Mutating a minibinder against a DUF4346 domain-containing protein

Target, a DUF4346 domain-containing protein: MHKDLLLEDLTAIDHKLSQRYIDLDPKGYFIIYIDQNERLIYAKHFTNVINERGLAVDPETGQVIPVRGKVERTHTTVFSGRTAKELCIKIFEETPDCLVTFLDHAAYLGREFVRAEMALVSGKEYIQD

Starting binder: EEFDFSEDEVIDYFYDNYYDFLIEIGDDDDDEDVEEILEEFISKLREALKAGDKREVLRIIFEFYSELVDYYLEKQ

Structure prediction before any mutation:
Amino acid sequence: MHKDLLLEDLTAIDHKLSQRYIDLDPKGYFIIYIDQNERLIYAKHFTNVINERGLAVDPETGQVIPVRGKVERTHTTVFSGRTAKELCIKIFEETPDCLVTFLDHAAYLGREFVRAEMALVSGKEYIQD
Amino acid sequence: EEFDFSEDEVIDYFYDNYYDFLIEIGDDDDDEDVEEILEEFISKLREALKAGDKREVLRIIFEFYSELVDYYLEKQ
């Protein structure tokens, strides 16, 4: 019972994030998290693929995102770094095809990577907003 | 590949996001050194906009927040 509710909650959150970036940046979106032990910021990039009903789907399985919470979406690229600046270099200077094409997306990521870095420095939990 | 925003709209957008960031980190700031950082980034942003370099505009907007964090962490 509890575990079923948690899976639905995670599914709803992932779906909300996926839907949000379909409206803003056609190149896709990032799921950001930190690892306090390694002191790293991670950013997994996912493309947007839209089915006939206007819903985001996993390009490999065709399933509506998220898929039941049991199967993680296939990411296109994983970036990692110790600082927001390192992530900036990797995403904007070292990646041949820019995965960020809208002002709103660039500003959002700048803020989120900074929030993630501050959480690492202070030993606090980071939750992508 | 045309630019979607005028220079003034991009600059206004930048300031709006900056003010939202200051509120989030709880800075009630009178810090004039931050204004120098802003001026430098505004100059870089204007240069990139004049050149029509969309990727550089996006990079500058992203990079600005990391420069602010470095500043505040060094201030401690």
């Amino acid at each position: 019972m509890h575990k079923d509710l948690l899976l639905e909650d995670l599914t709803a959150i992932d779906h909300k994030l996926s839907q949000r970036y379909i409206d803003l940046d056609p190149k896709g979106y990032f799921i950001i998290y930190i690892d306090q032990n390694e002191r790293l910021i991670y950013a997994k990039h996912f493309t947007n693929v839209i089915n006939e009903r206007g819903l985001a789907v996993d390009p490999e399985t065709g399933q509506v995102i998220p898929v039941r919470g049991k199967v993680e979406r296939t990411h296109t690229t994983v970036f990692s770094g110790r600082t927001a600046k390192e992530l900036c270099i990797k995403i904007f200077e070292e990646t041949p095809d820019c995965l960020v094409t809208f002002l709103d997306h660039a500003a959002y990521l700048g803020r989120e990577f900074v929030r993630a870095e501050m959480a690492l420095v202070s030993g606090k939990e980071y939750i992508q907003d | 590949e045309e630019f979607d925003f005028s220079e003034d709209e991009v600059i206004d957008y930048f300031y709006d996001n900056y003010y939202d960031f200051l509120i989030e980190i709880g800075d009630d700031d009178d810090d004039e050194d931050v204004e120098e950082i802003l001026e430098e980034f505004i100059s870089k942003l204007r240069e990139a906009l004049k050149a029509g370099d969309k990727r550089e505009v996006l990079r500058i907007i992203f990079e600005f927040y990391s420069e602010l964090v470095d500043y505040y962490l060094e201030k401690q």

All structures and binding effects described here are predicted by computation, and none has been measured.

Round 1. The binder mutations R55E/E67Q are predicted to weaken binding greatly relative to the starting design, the initial baseline. Binder R55 hydrogen-bonds to the backbone of target F92, T95 and P96, while binder E67 forms a salt bridge with target K85. The variant cannot be placed reliably, plausibly because glutamate cannot donate those hydrogen bonds and glutamine lacks the charge.

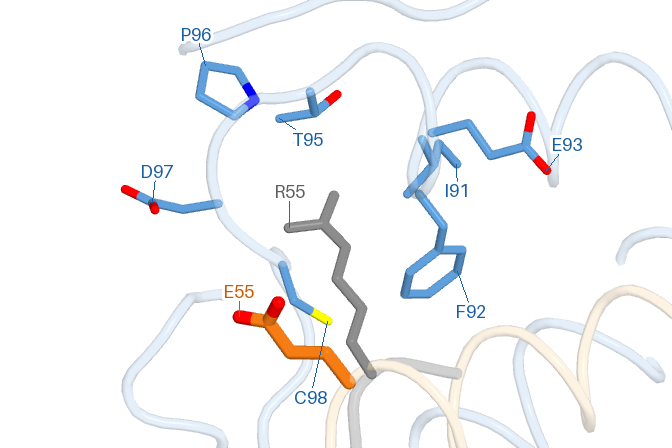
R55E near target F92, T95 and P96, with the old side chain gray, the new one orange and target residues blue. Dashes in these pictures mark polar contacts in a single prediction; the text counts only contacts that most of the models share.

Round 2. With L58E/E63N/D70I, predicted binding is sharply reduced. On the baseline's third helix, L58 rests against target T101, F102, L103 and A106, E63 grazes target C88, and D70 pairs with target K85. No dependable binding mode emerges. A carboxylate in the leucine's largely nonpolar surroundings may be costly, though its effect is not isolated.

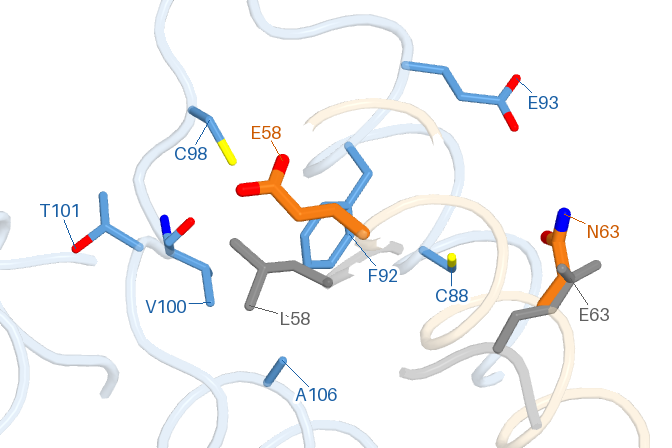
L58E/E63N laid onto the baseline pose, near target C88, F92, T101 and A106.

Round 3. L58W/Y65Q is predicted to destabilize the complex severely. The binder loses its defined placement, so new contacts are unknown. Tryptophan may be too large for the leucine's site, and glutamine removes the ring that binder Y65 lays against target A107, G110 and R111.

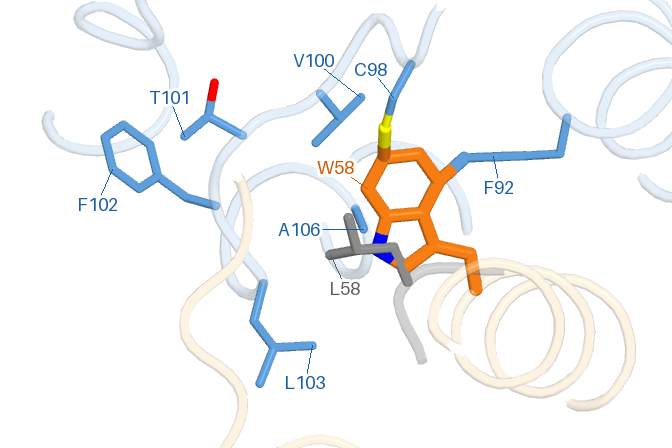
L58W among target F92, T101, F102, L103 and A106.

Round 4. For Y13L/R55L/E67A, the predicted effect is strongly negative. Y13, on the binder's first helix, hydrogen-bonds to target L103 and D104 in the baseline. The variant's pose is uncertain, but none of its new side chains can form hydrogen bonds or salt bridges, which probably costs it polar anchoring across the interface.

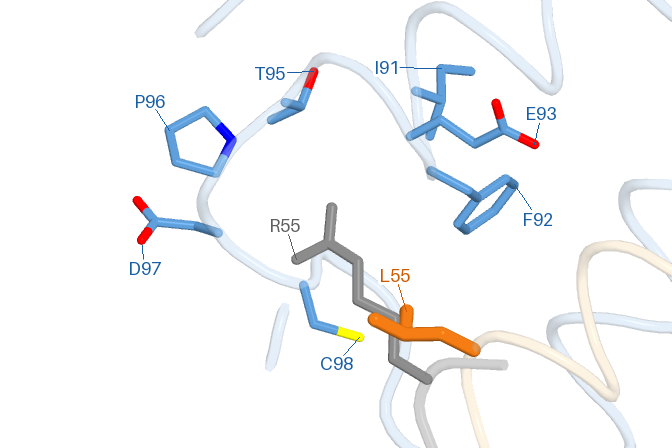
R55L beside target F92, T95, P96 and C98.

Round 5. R59K/Y65H/V69Y is predicted to strengthen binding. Binder K59 keeps the arginine's contacts with target F92 and E93, adding a salt bridge to the latter and packing against target C88. Binder Y69 extends beyond the valine's partners, target V114 and M118, to target L7 and E117. Binder H65 stays against target G110 and R111. The new charge pair and broader packing may outweigh the loss of binder Y13's hydrogen bonds to the target backbone and binder E24's bridge to target R111. This variant becomes the baseline.

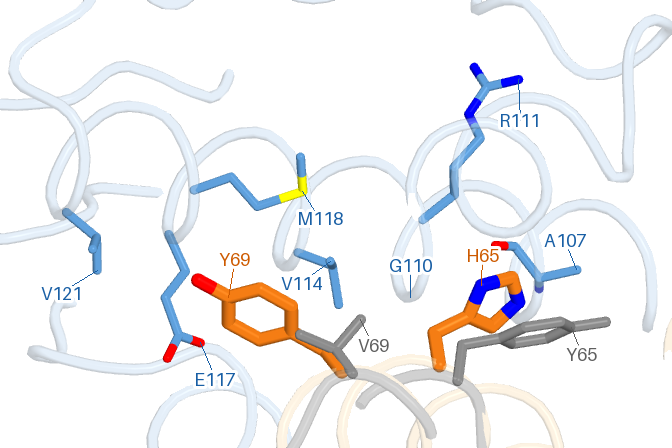
Y65H/V69Y near target G110, R111, V114 and M118, with the old binder laid onto the new pose.

Round 6. The Y18W/R55M variant is predicted to bind more weakly. Binder Y18 touches target I13, whereas tryptophan finds no lasting partner. Binder M55 lies against target F92 and C98 without the arginine's hydrogen bonds, suggesting that packing alone is a poor substitute here.

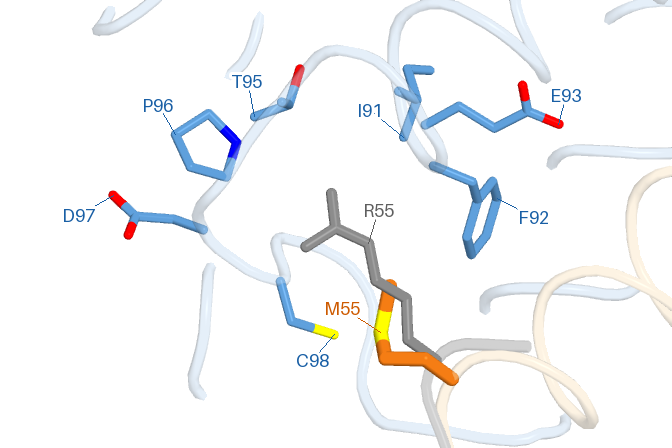
R55M with target F92, T95, P96 and C98.

Round 7. Predicted binding is greatly reduced by L58F/K59M/L68F. Binder F58 adds contacts with target C98 and V100, but M59 cannot form the salt bridge to target E93, and F68 loses the leucine's contact with target L10. The bridge from binder E67 to target K85 also disappears. Touching more residues need not mean a better fit.

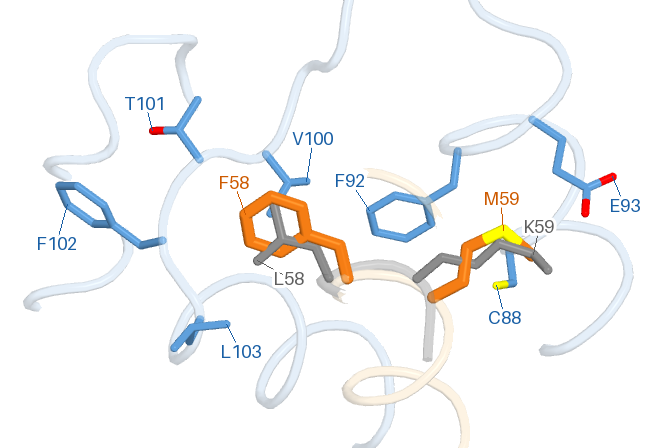
L58F/K59M near target C88, F92, E93 and L103.

Round 8. L22M/L58Y/H65V has a negative predicted effect. Binder Y58 gains a hydrogen bond to the backbone of target T101, V65 trades target G110 for A107, and M22 loses a faint contact with target I13. The binder shifts and its E67 no longer pairs with target K85, perhaps because the larger ring needs room.

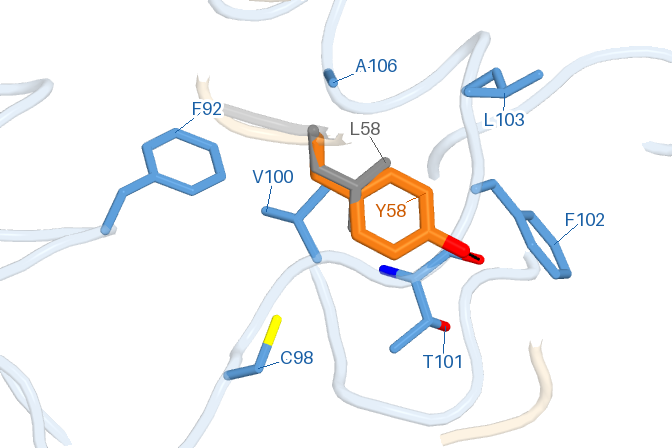
L58Y among target F92, V100, T101 and L103.

Round 9. R55F/K59Y is predicted to destabilize the complex. Both new rings lie against target F92, but binder F55 gives up the hydrogen bonds to the target backbone, and Y59 offers target E93 a hydrogen bond in place of a salt bridge. This patch appears to suit flexible, positively charged side chains better than aromatic ones.

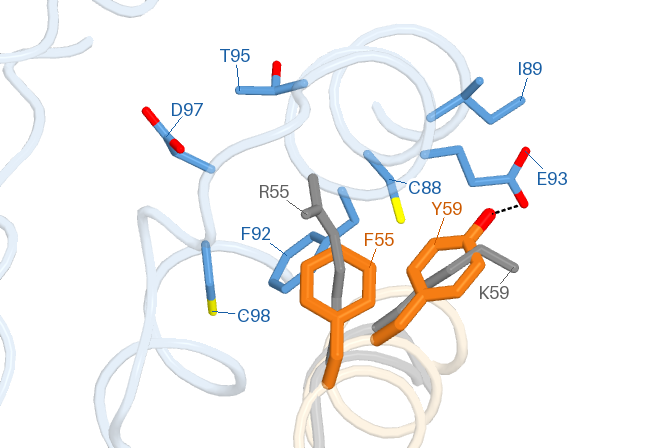
R55F/K59Y beside target C88, F92, E93 and C98.

Round 10. With L58D/F62M, predicted binding is reduced. Binder D58 retains target F92 and A106 but loses the target loop from T101 to L103, probably because it is short and polar. Binder M62 keeps target C88, F92 and L109 while exchanging target G110 and F113 for V100 and A106. This round alone cannot apportion the loss.

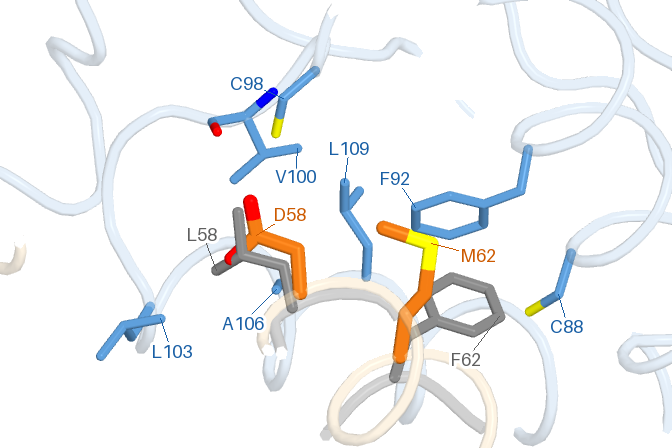
L58D/F62M near target C88, F92, V100, L103 and A106.

Round 11. A binder carrying V10H/L58F/K59S is predicted to bind far more weakly. Its H10 touches target L103 as the valine does, but the pose moves and F58 leaves target T101 to L103. Binder S59 scarcely reaches target F92 and E93. Crowding at position 58 and the missing salt bridge could both contribute, as in round 7.

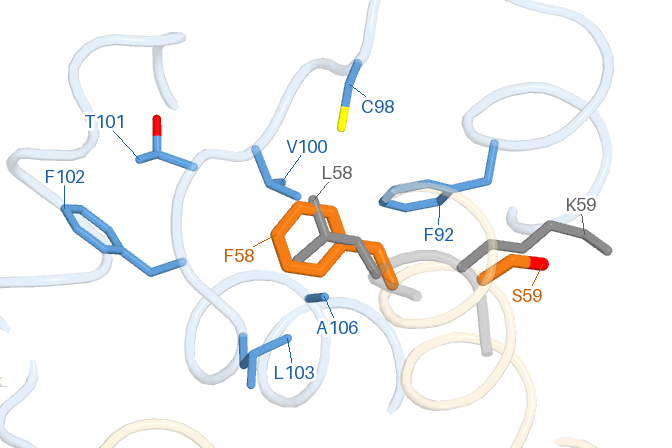
L58F/K59S with target F92, V100, L103 and A106.

Round 12. V57L/S66W is predicted to weaken binding. Binder position 57 loses only a glancing contact with target L103. Binder W66 spreads over target A84, K85 and C88, where serine meets just the lysine, and binder E67 and D70 both lose their salt bridges to that lysine. The bulky ring may obstruct this pairing.

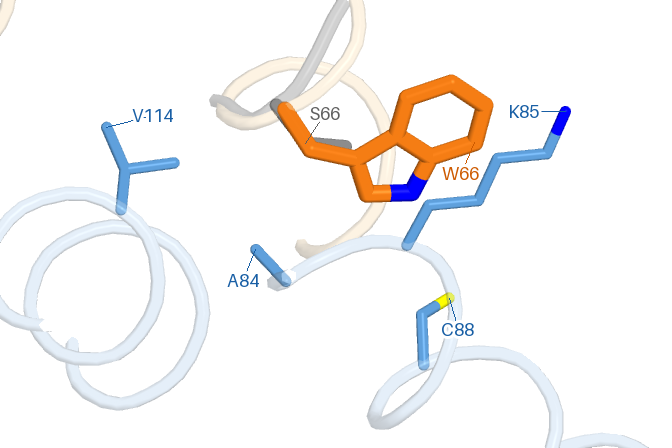
S66W beside target A84, K85, C88 and V114.

Round 13. Y18Q/L22V/L68M leaves predicted binding essentially unchanged. Binder positions 18 and 22 lose touch with target I13, and position 68 with target L10, so these contacts near the target's N-terminus seem dispensable. The round 5 design remains the baseline.

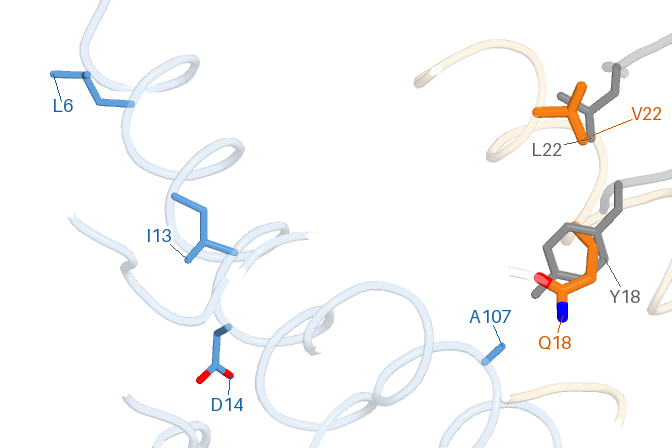
Y18Q/L22V near target L6, I13, D14 and A107.

Round 14. The predicted effect of L58K/D70E is about neutral, and the baseline stays. In a shifted pose, binder K58 lies along target D97, C98 and L103 and hydrogen-bonds to the backbone of target V100, despite the nearby positive charge of target K27. Binder E70 keeps the bridge to target K85 and is no longer close to the acidic target E117. Gains and losses may cancel.

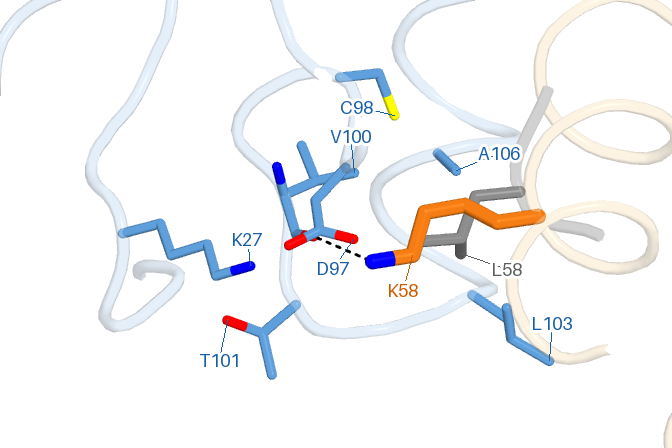
L58K among target K27, D97, C98, V100 and L103.

Round 15. Predicted binding is about the same with F5T/F62M, which is not carried forward. Binder T5 loses the phenylalanine's contact with target L103, and M62 packs as in round 10. Binder R55 loses its hydrogen bonds to target T95 and P96, while binder K54 bonds to the backbone of target T101. Methionine seems tolerated, pointing to L58D as the likelier liability in round 10.

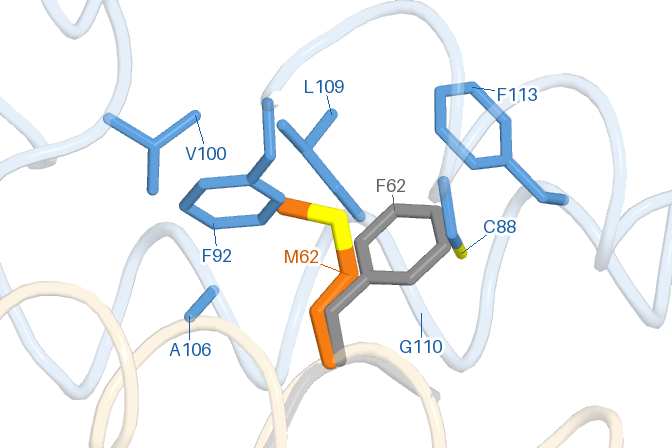
F62M with target C88, F92, A106, L109 and F113.

Round 16. E63I/E67D is predicted to destabilize the complex. Binder I63 leans on target K85, where the glutamate only brushes target C88, and D67 preserves the salt bridge to that lysine. Binder L58 loses target L103, but other contacts form, and these changes do not clearly explain the result.

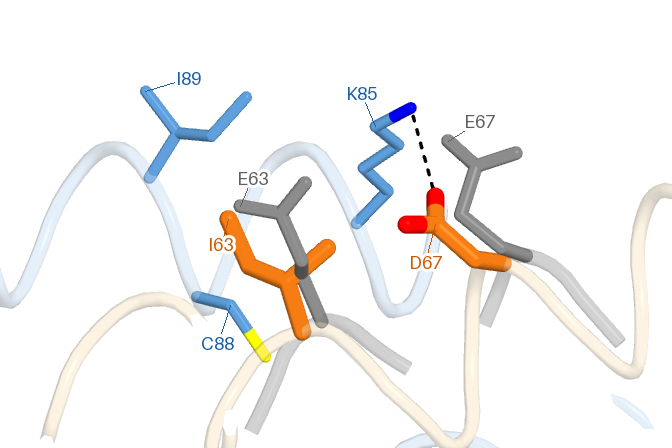
E63I/E67D beside target K85, C88 and I89.

Round 17. The Y13H/F62V variant is predicted to bind more tightly and becomes the baseline. Binder H13 keeps the tyrosine's contacts with target L103 and D104, including the hydrogen bond to the aspartate, and also bonds to its backbone. Binder V62 retains target C88, F92 and F113 and exchanges target L109 and G110 for A106. Either the added bond or an easier fit for valine could explain the gain, which comes although binder D70 loses its bridge to target K85.

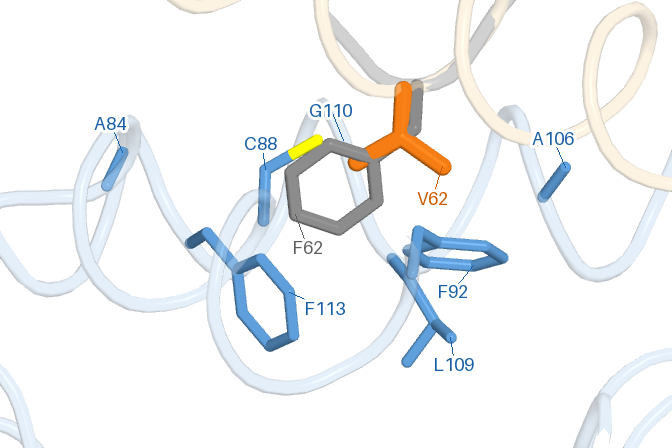
F62V among target C88, F92, A106 and F113.

The best design is that of round 17, which carries Y13H/R59K/F62V/Y65H/V69Y and is predicted to bind far more tightly than the starting binder.

Final binder: EEFDFSEDEVIDHFYDNYYDFLIEIGDDDDDEDVEEILEEFISKLREALKAGDKREVLKIIVEFHSELYDYYLEKQ

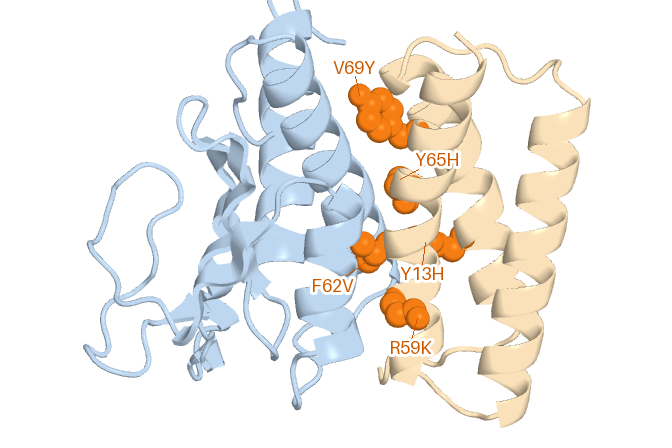
The whole final complex, with the target pale blue, the binder pale orange and side chains that differ from the start as orange spheres.

The predictions favor a compact nonpolar center on the binder's third helix, where L58, I61 and V62 cover the surface around target F92, L103, A106 and F113. Binder position 62 need not be aromatic. Leucine is the safest choice at position 58: every variant with an aromatic or acidic residue there fares worse, and lysine, paired with D70E, only breaks even.

Around this center, the predictions favor matched polar groups: binder R55 donating hydrogen bonds to the backbone of target F92, T95 and P96, binder K59 facing target E93, and binder E67 facing target K85. They also favor binder H13 at target D104, H65 against target G110 and R111, and Y69 across target V114, E117 and M118, although no retained mutation is tested alone. Binder contacts with target L10 and I13 appear to matter less, as does the salt bridge from binder D70. The changes to avoid, judging from these combined mutations, are removing the positive charge at binder position 55 or 59, putting a bulky ring at 58 or 66, and disturbing the glutamate at 67.